Designing a minibinder against a bacterial DUF362 domain-containing protein

Target sequence: MAQGDPSMPKKCTALIALPALKAHWLTGIGTVFKTYIMYSGNPSSYNEENSAKLGEIWNLPFVKGKTKLVLVDALYTLCDKGPQPDPRYKWAYNGLIAGTDPVAVETVSLQILNEKRKAMRGEPWPLSPPPLCVEAADKMYKLGTSQMKEIKIEHFGWKQDLLL

Starting binder: QDPWDPASFEGADDEEELERFLAALLREAVRAVEDLLSIPLDDDDARVRIARTVVRAIRDFGGDDVDVYAVYGGEGEVMIAIDLSGRRR

Structure prediction before any mutation:
């Protein structure tokens, strides 16, 4: 359980979020919105069931408006359980997801997780708990869009085994 | 038009200049990932190497006017903190 320097985000004028693509046993998905949780003052309250409050972290004064890019590490990706590695649910997706809209990026991340889970079972396998944080970040915290139809996805590099 | 060419930023407004810088930064991160795909690394090693590449790219762009570093969290959370207040603007 590491703590970052509590004063560091206040001094910064810009941030880049670099989370790992992963499911999370407490929040369904534990990728973009958890990036700054260590500096929220009360991390555990945002991890609780009905994770809808994860987006609130991004409107805290030390973060709000400072994130210029989100780079999701999707190299060795975790599609269930989490956040601890679990060999049963890790796979080499070998990807990087980038965007400036954190909600759009988390929505794409969620879609990748859902498609991987579906491929593993041959049928839809919803995340548990449901990742309520994604829609809440859009509708409640106004951080971006959770509507796939509003998200333009550009693919670069190797395109085999895409889940989008 | 090379997003990494610092001269391409001269004269642009702040928002357009930032967008070009971010595109250049993304290309460096992609190259770092492509290099990592040829080497068996665990999850933590890959993210650390991506973060170092990004930090280096930002320092190369900003020179002495930029203070940038990576911060690593307990569940693999990483952020890259940038302080541009030392720039002469």
């Amino acid at each position: 359980m590491a703590q970052g320097d509590p004063s560091m985000p206040k001094k910064c004028t810009a941030l880049i979020a670099l989370p790992a693509l992963k499911a999370h046993w407490l929040t369904g998905i534990g990728t973009v919105f958890k990036t700054y949780i260590m500096y929220s003052g009360n991390p555990s309250s945002y991890n609780e069931e009905n994770s809808a409050k994860l987006g609130e972290i991004w409107n805290l004064p030390f973060v709000k408006g400072k994130t210029k890019l989100v780079l999701v590490d999707a190299l060795y990706t975790l599609c269930d359980k989490g956040p601890q590695p679990d060999p049963r649910y890790k796979w080499a997706y070998n990807g990087l997801i980038a965007g400036t809209d954190p909600v759009a990026v988390e929505t794409v991340s969620l879609q990748i997780l859902n498609e991987k889970r579906k491929a593993m079972r041959g049928e839809p396998w919803p995340l548990s708990p449901p990742p309520l944080c994604v829609e809440a970040a859009d509708k409640m915290y106004k951080l971006g869009t959770s509507q796939m139809k509003e998200i333009k996805i550009e693919h670069f590099g190797w395109k085999q085994d895409l889940l989008l | 038009q090379d997003p990494w060419d610092p001269a391409s930023f001269e004269g642009a407004d702040d928002e357009e200049e930032l967008e070009r810088f971010l595109a250049a930064l993304l290309r460096e991160a992609v190259r770092a990932v492509e290099d990592l795909l040829s080497i068996p690394l665990d999850d933590d090693d890959a993210r650390v190497r991506i973060a170092r590449t990004v930090v280096r790219a930002i320092r190369d762009f900003g020179g002495d006017d930029v203070d940038v570093y990576a911060v690593y969290g307990g569940e693999g959370e990483v952020m890259i903190a940038i302080d541009l207040s030392g720039r002469r603007r």

Every structure and outcome here comes from computer prediction, and none has been measured in a lab.

What happens if the binder takes L to Q at position 22 and I to R at position 82? L22, in its first helix, lies against target K68 and L69, while I82, in its second strand, pairs with the target backbone and touches A14 and I16. The variant is predicted to weaken binding, and it cannot be placed reliably. Losing either nonpolar side chain could be responsible. The starting design remains the parent, the best so far.

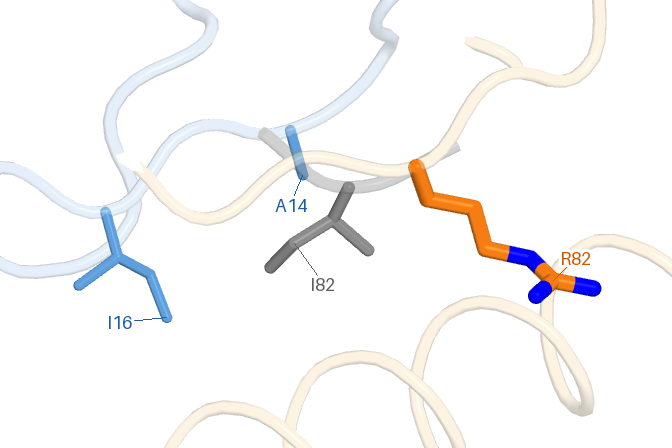
I to R at position 82 beside target A14 and I16, with the old side chain gray, the new one orange and target residues blue. In every panel, a dashed line is a polar contact in that particular model; the text follows the consensus of the predictions, so the two can differ.

How about E to Q at position 77 with V to S at position 78? These second-strand residues touch target T35 and L18, respectively. The pair is computed to be strongly favorable and becomes the parent. Q77 still meets T35, and S78 keeps the backbone hydrogen bond to L18. Binder E75 gives up target H24 and K34 but gains a backbone hydrogen bond with K22, and binder G76 pairs with target A20. Longer backbone pairing may explain the gain, though neither change can be credited alone.

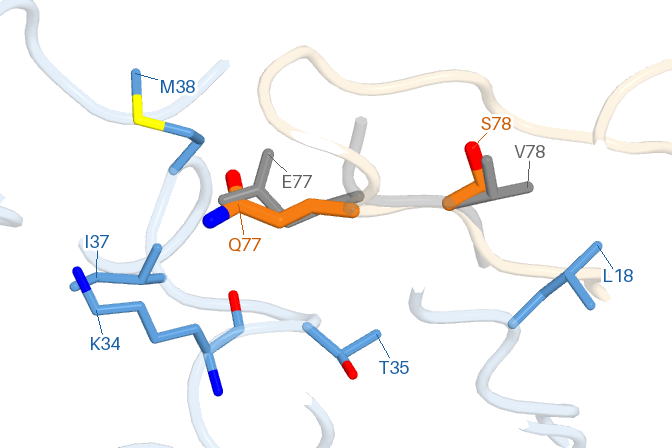
E to Q at position 77 and V to S at position 78, near target L18, K34 and T35.

What does Q to R at position 77, still beside target T35, do by itself? Predicted binding weakens sharply. Arginine reaches target K34, I37 and M38 as well, but its positive charge near that lysine may outweigh the extra contact.

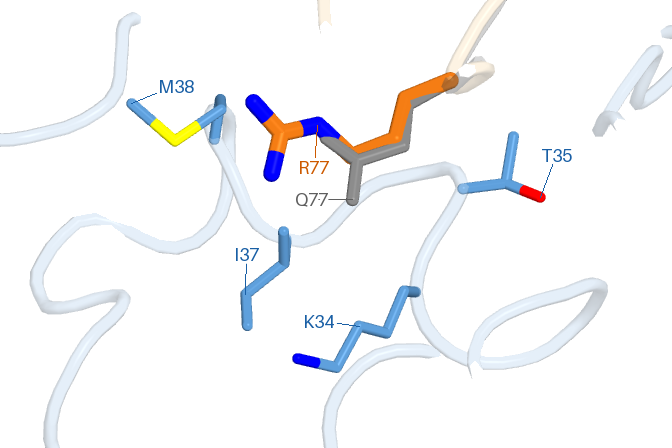
Q to R at position 77, with target K34, T35, I37 and M38.

Suppose the first helix takes E to L at position 19 and L to M at position 22? E19 has no lasting partner, and L22 now rests on target A14 and K68. This is computed to be very unfavorable. L19 finds no partner either, and M22 keeps only K68. Poorer fit or the lost negative charge could be the cause.

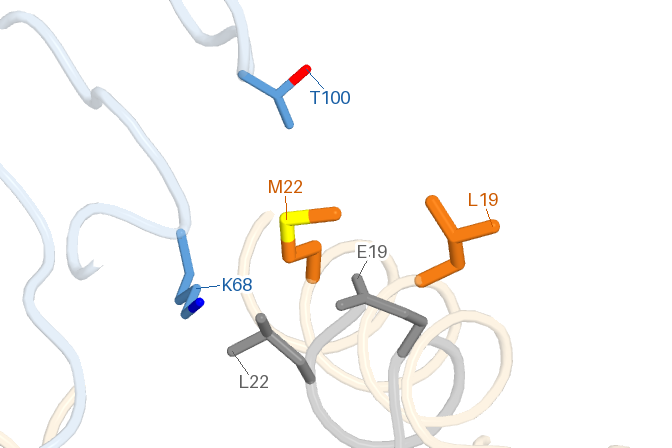
E to L at position 19 and L to M at position 22, with target K68 and T100 and the old binder overlaid on the new pose.

Further along that helix, L37 contacts target L96. What follows from L to N at position 37? The change is predicted to weaken binding greatly. Asparagine only grazes target N94 and W158, and binder L22 and L26 lose contacts, suggesting that this leucine helps seat the whole helix.

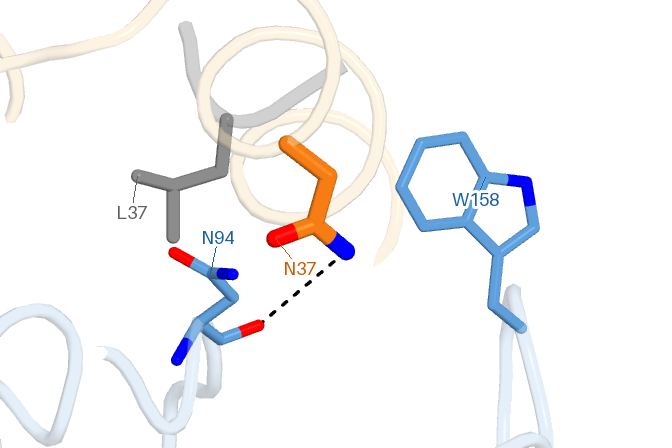
L to N at position 37 near target N94 and W158, with the old binder overlaid on the new pose.

What of L to G at position 22 with L to Y at position 84? L22 meets target A14 and K68, and loop residue L84 touches and hydrogen-bonds to target T13. The result is computed to be highly unfavorable, with no dependable placement. Glycine removes packing and tends to loosen helices, although the bulky tyrosine may contribute.

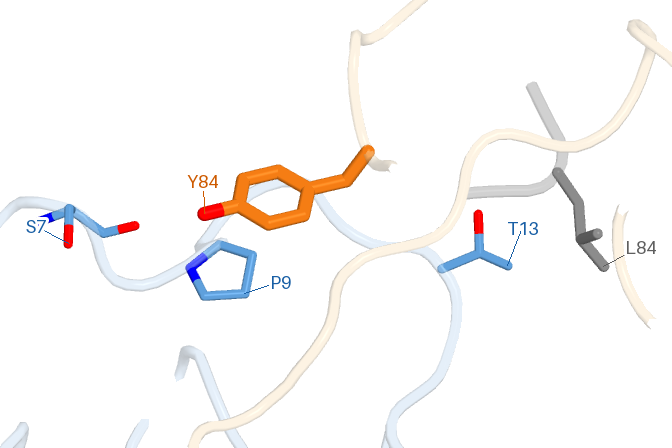
L to Y at position 84 near target S7, P9 and T13, with the variant overlaid on the parent's pose.

How do L to F at position 22 and I to L at position 82 fare? Both old residues touch target A14, with L22 also on K68 and I82 on I16. They are predicted to weaken binding substantially. The new residues keep the same partners, so the contacts do not explain the loss.

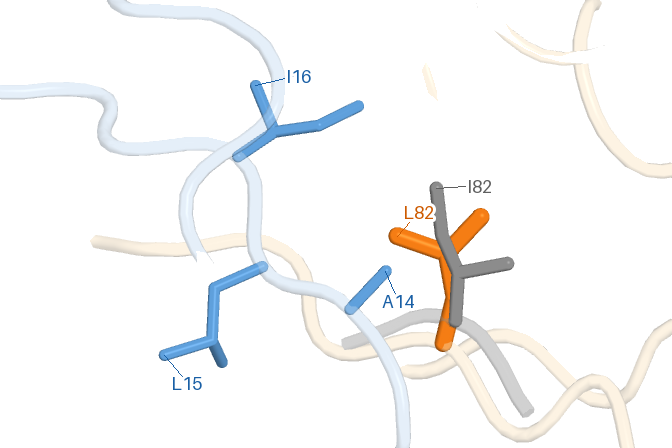
I to L at position 82, with target A14, L15 and I16.

In the binder's strands, Y69 brushes target P9 and D83 brushes target T13. What comes of Y to I at position 69 with D to N at position 83? The variant is computed to be very unfavorable, and its position on the target becomes uncertain. Such light original contacts offer little explanation.

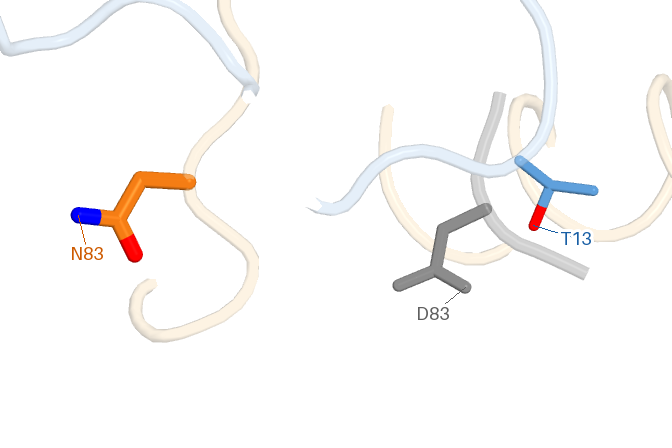
D to N at position 83 beside target T13, with the variant overlaid on the parent's pose.

And Y to E at position 69 alone, replacing that same ring near target P9? Predicted binding is essentially unchanged, and the parent stays. Glutamate just skims target M8, so the aromatic ring appears dispensable.

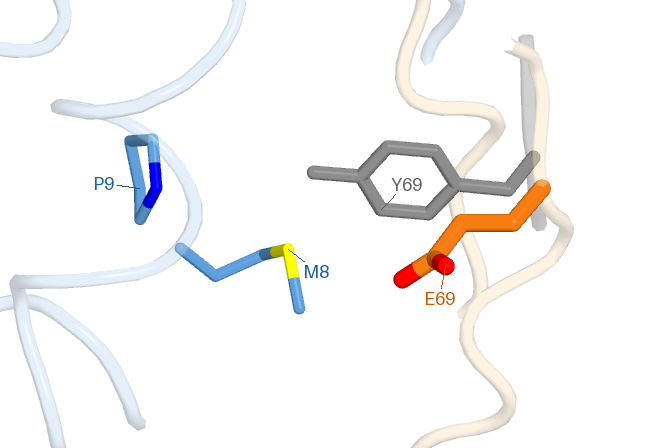
Y to E at position 69, with target M8 and P9.

What about A to E at position 81, where the second strand sits against target C12? This is computed to be strongly unfavorable, leaving no trustworthy arrangement of the complex. A long, charged side chain probably fits poorly where a methyl group met nonpolar surface.

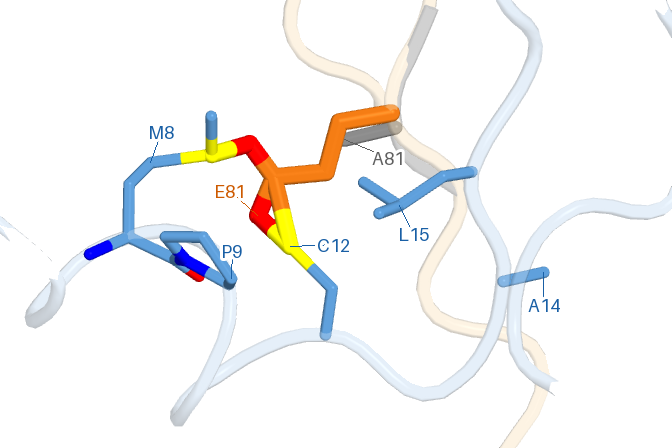
A to E at position 81, among target M8, P9, C12, A14 and L15.

Q77 touches target T35, and S78 pairs with the backbone of target L18. What do Q to Y at position 77 and S to N at position 78 bring? Binding is predicted to weaken greatly. Tyrosine adds target K22, G30 and K34, and asparagine lies against L18, but the binder shifts and its L22 and L26 lose contacts. The larger residues may fit only at the helix's expense.

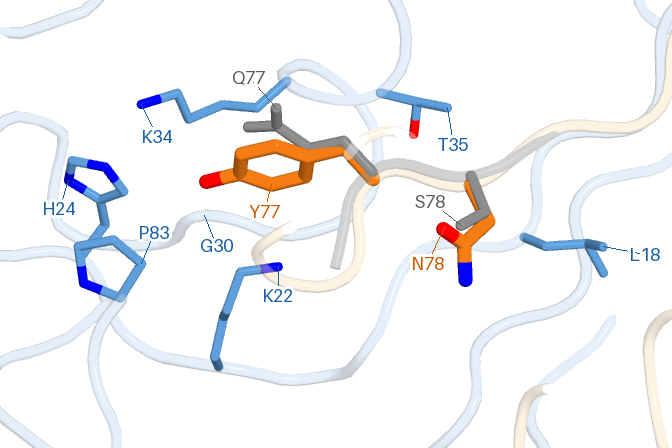
Q to Y at position 77 and S to N at position 78, with target L18, K22, G30, K34 and T35.

How does S to A at position 38 turn out, given that this first-helix serine only grazes target W158? It is computed to be unfavorable. Alanine grazes the same residue, so the contacts leave the reason open.

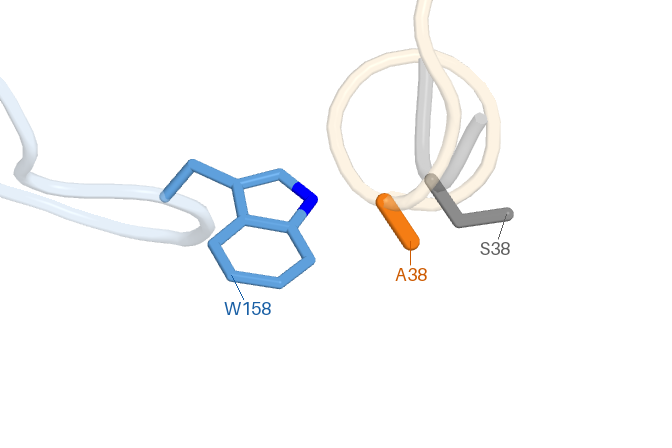
S to A at position 38, beside target W158.

What if the second strand takes I to V at both positions 80 and 82? Both isoleucines touch target I16, and I82 also touches A14. The variant is predicted to weaken binding markedly. Backbone pairing survives and V80 still reaches I16, but V82 loses its side-chain contacts. Pairing alone seems insufficient without side chains long enough to pack.

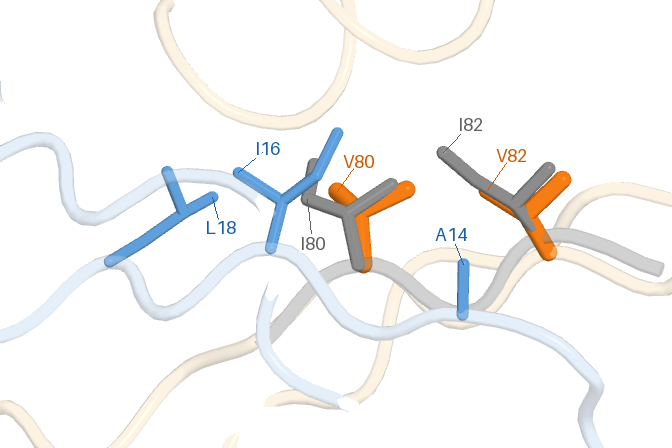
I to V at positions 80 and 82, with target A14, I16 and L18.

First-strand V71 lightly meets target Y39, while loop residue E75 has a backbone hydrogen bond with target K22 and rests on P83. What is the effect of V to T at position 71 with E to R at position 75? It is computed to be very unfavorable, and no reliable placement emerges. Reversing the charge near a lysine is a plausible cause, but the threonine cannot be excluded.

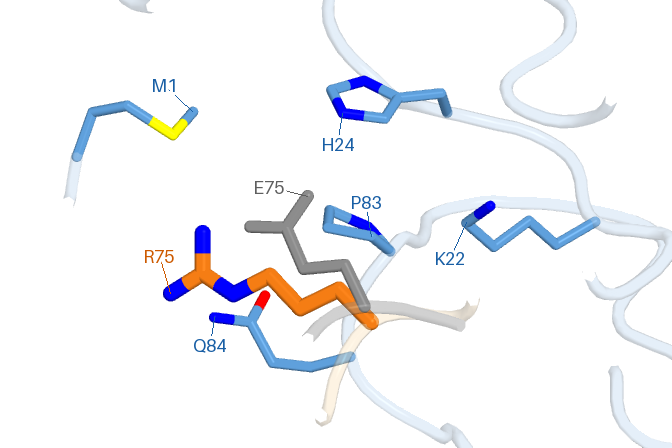
E to R at position 75, near target K22, H24, P83 and Q84.

What should we expect from S to N at position 38 and D to F at position 83, where the old residues skim target W158 and T13? Predicted binding weakens greatly. N38 has no steady partner, while F83 settles among target M8, P9, C12, L15 and Y39. The binder moves and its L22 and L26 lose contacts, so the new packing may cost more than it provides.

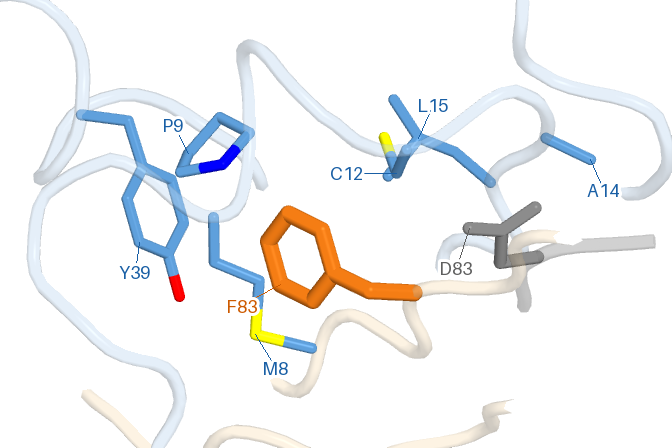
D to F at position 83 among target M8, P9, C12, L15 and Y39, with the old binder overlaid on the new pose.

In the second helix, R47 leans on target L18. What does R to N at position 47 do? It is predicted to strengthen binding, and this variant becomes the parent. Asparagine hydrogen-bonds to target D73 and the backbone of L18. Its short amide, both donor and acceptor, probably suits these polar groups better than a long, flexible arginine.

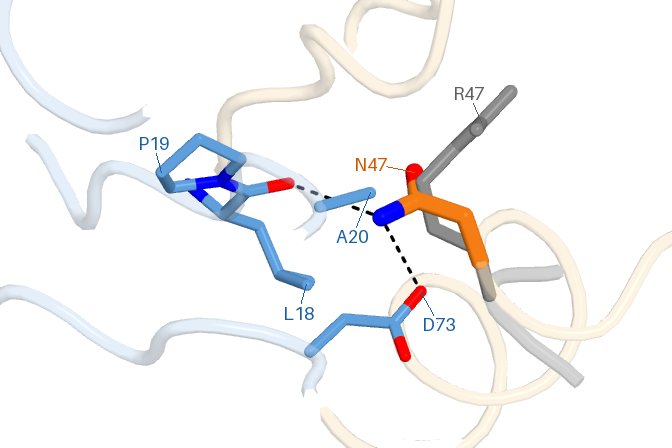
R to N at position 47, with target L18, P19, A20 and D73.

What about L to V at position 26, where the first helix meets target I16, K68 and L69? The change is computed to be strongly unfavorable. Valine keeps L69 and gains target A98 but loses I16 and K68, and binder L22 leaves target A14. Shorter reach, and perhaps valine's poorer fit in helices, is the likely reason.

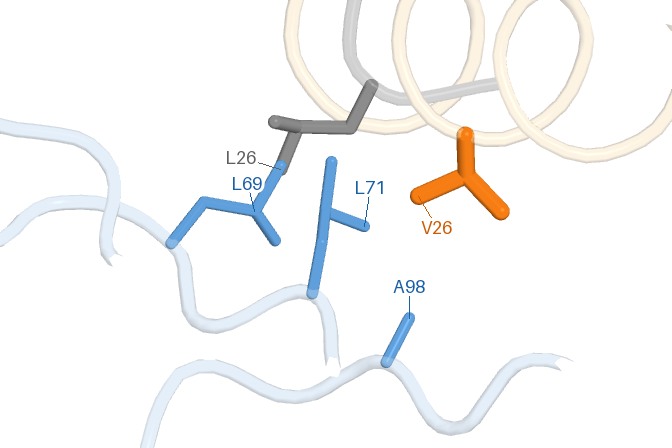
L to V at position 26 near target L69, L71 and A98, with the old binder overlaid on the new pose.

The best design carries E to Q at position 77, V to S at position 78 and R to N at position 47, and is predicted to bind far more strongly than the start.

Final binder: QDPWDPASFEGADDEEELERFLAALLREAVRAVEDLLSIPLDDDDANVRIARTVVRAIRDFGGDDVDVYAVYGGEGQSMIAIDLSGRRR

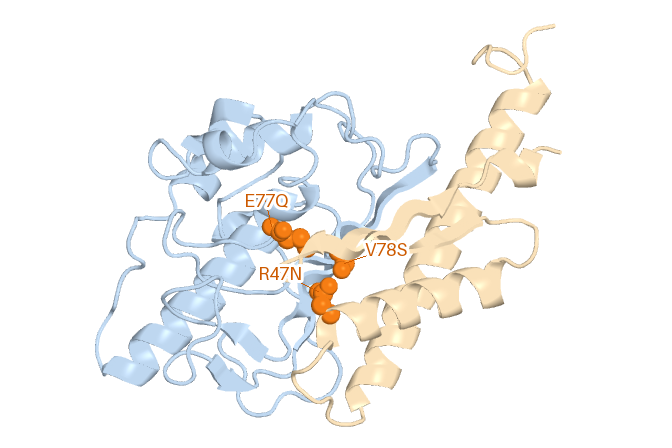
The final complex, with the target pale blue, the binder pale orange and the side chains that differ from the start as orange spheres.

So what does this target want? The predictions favor a binder whose backbone, from G76 to I82, pairs along target T13 to A20. They favor isoleucines at 80 and 82 over target I16, a small alanine at 81, and glutamine with serine at 77 and 78. In the helices, they favor leucines at 26 and 37, probably also at 22, and a short amide at 47 facing target L18 and D73. The best design also keeps its E75 near target K22 and a salt bridge from its D43 to target K90, though neither is tested alone.

The predictions argue against arginine at 77, glutamate at 81, and shortening the nonpolar anchors or making them polar. They also disfavor the variants whose bulky residues gain local contacts while the first helix loses its hold on target A14, I16 and K68.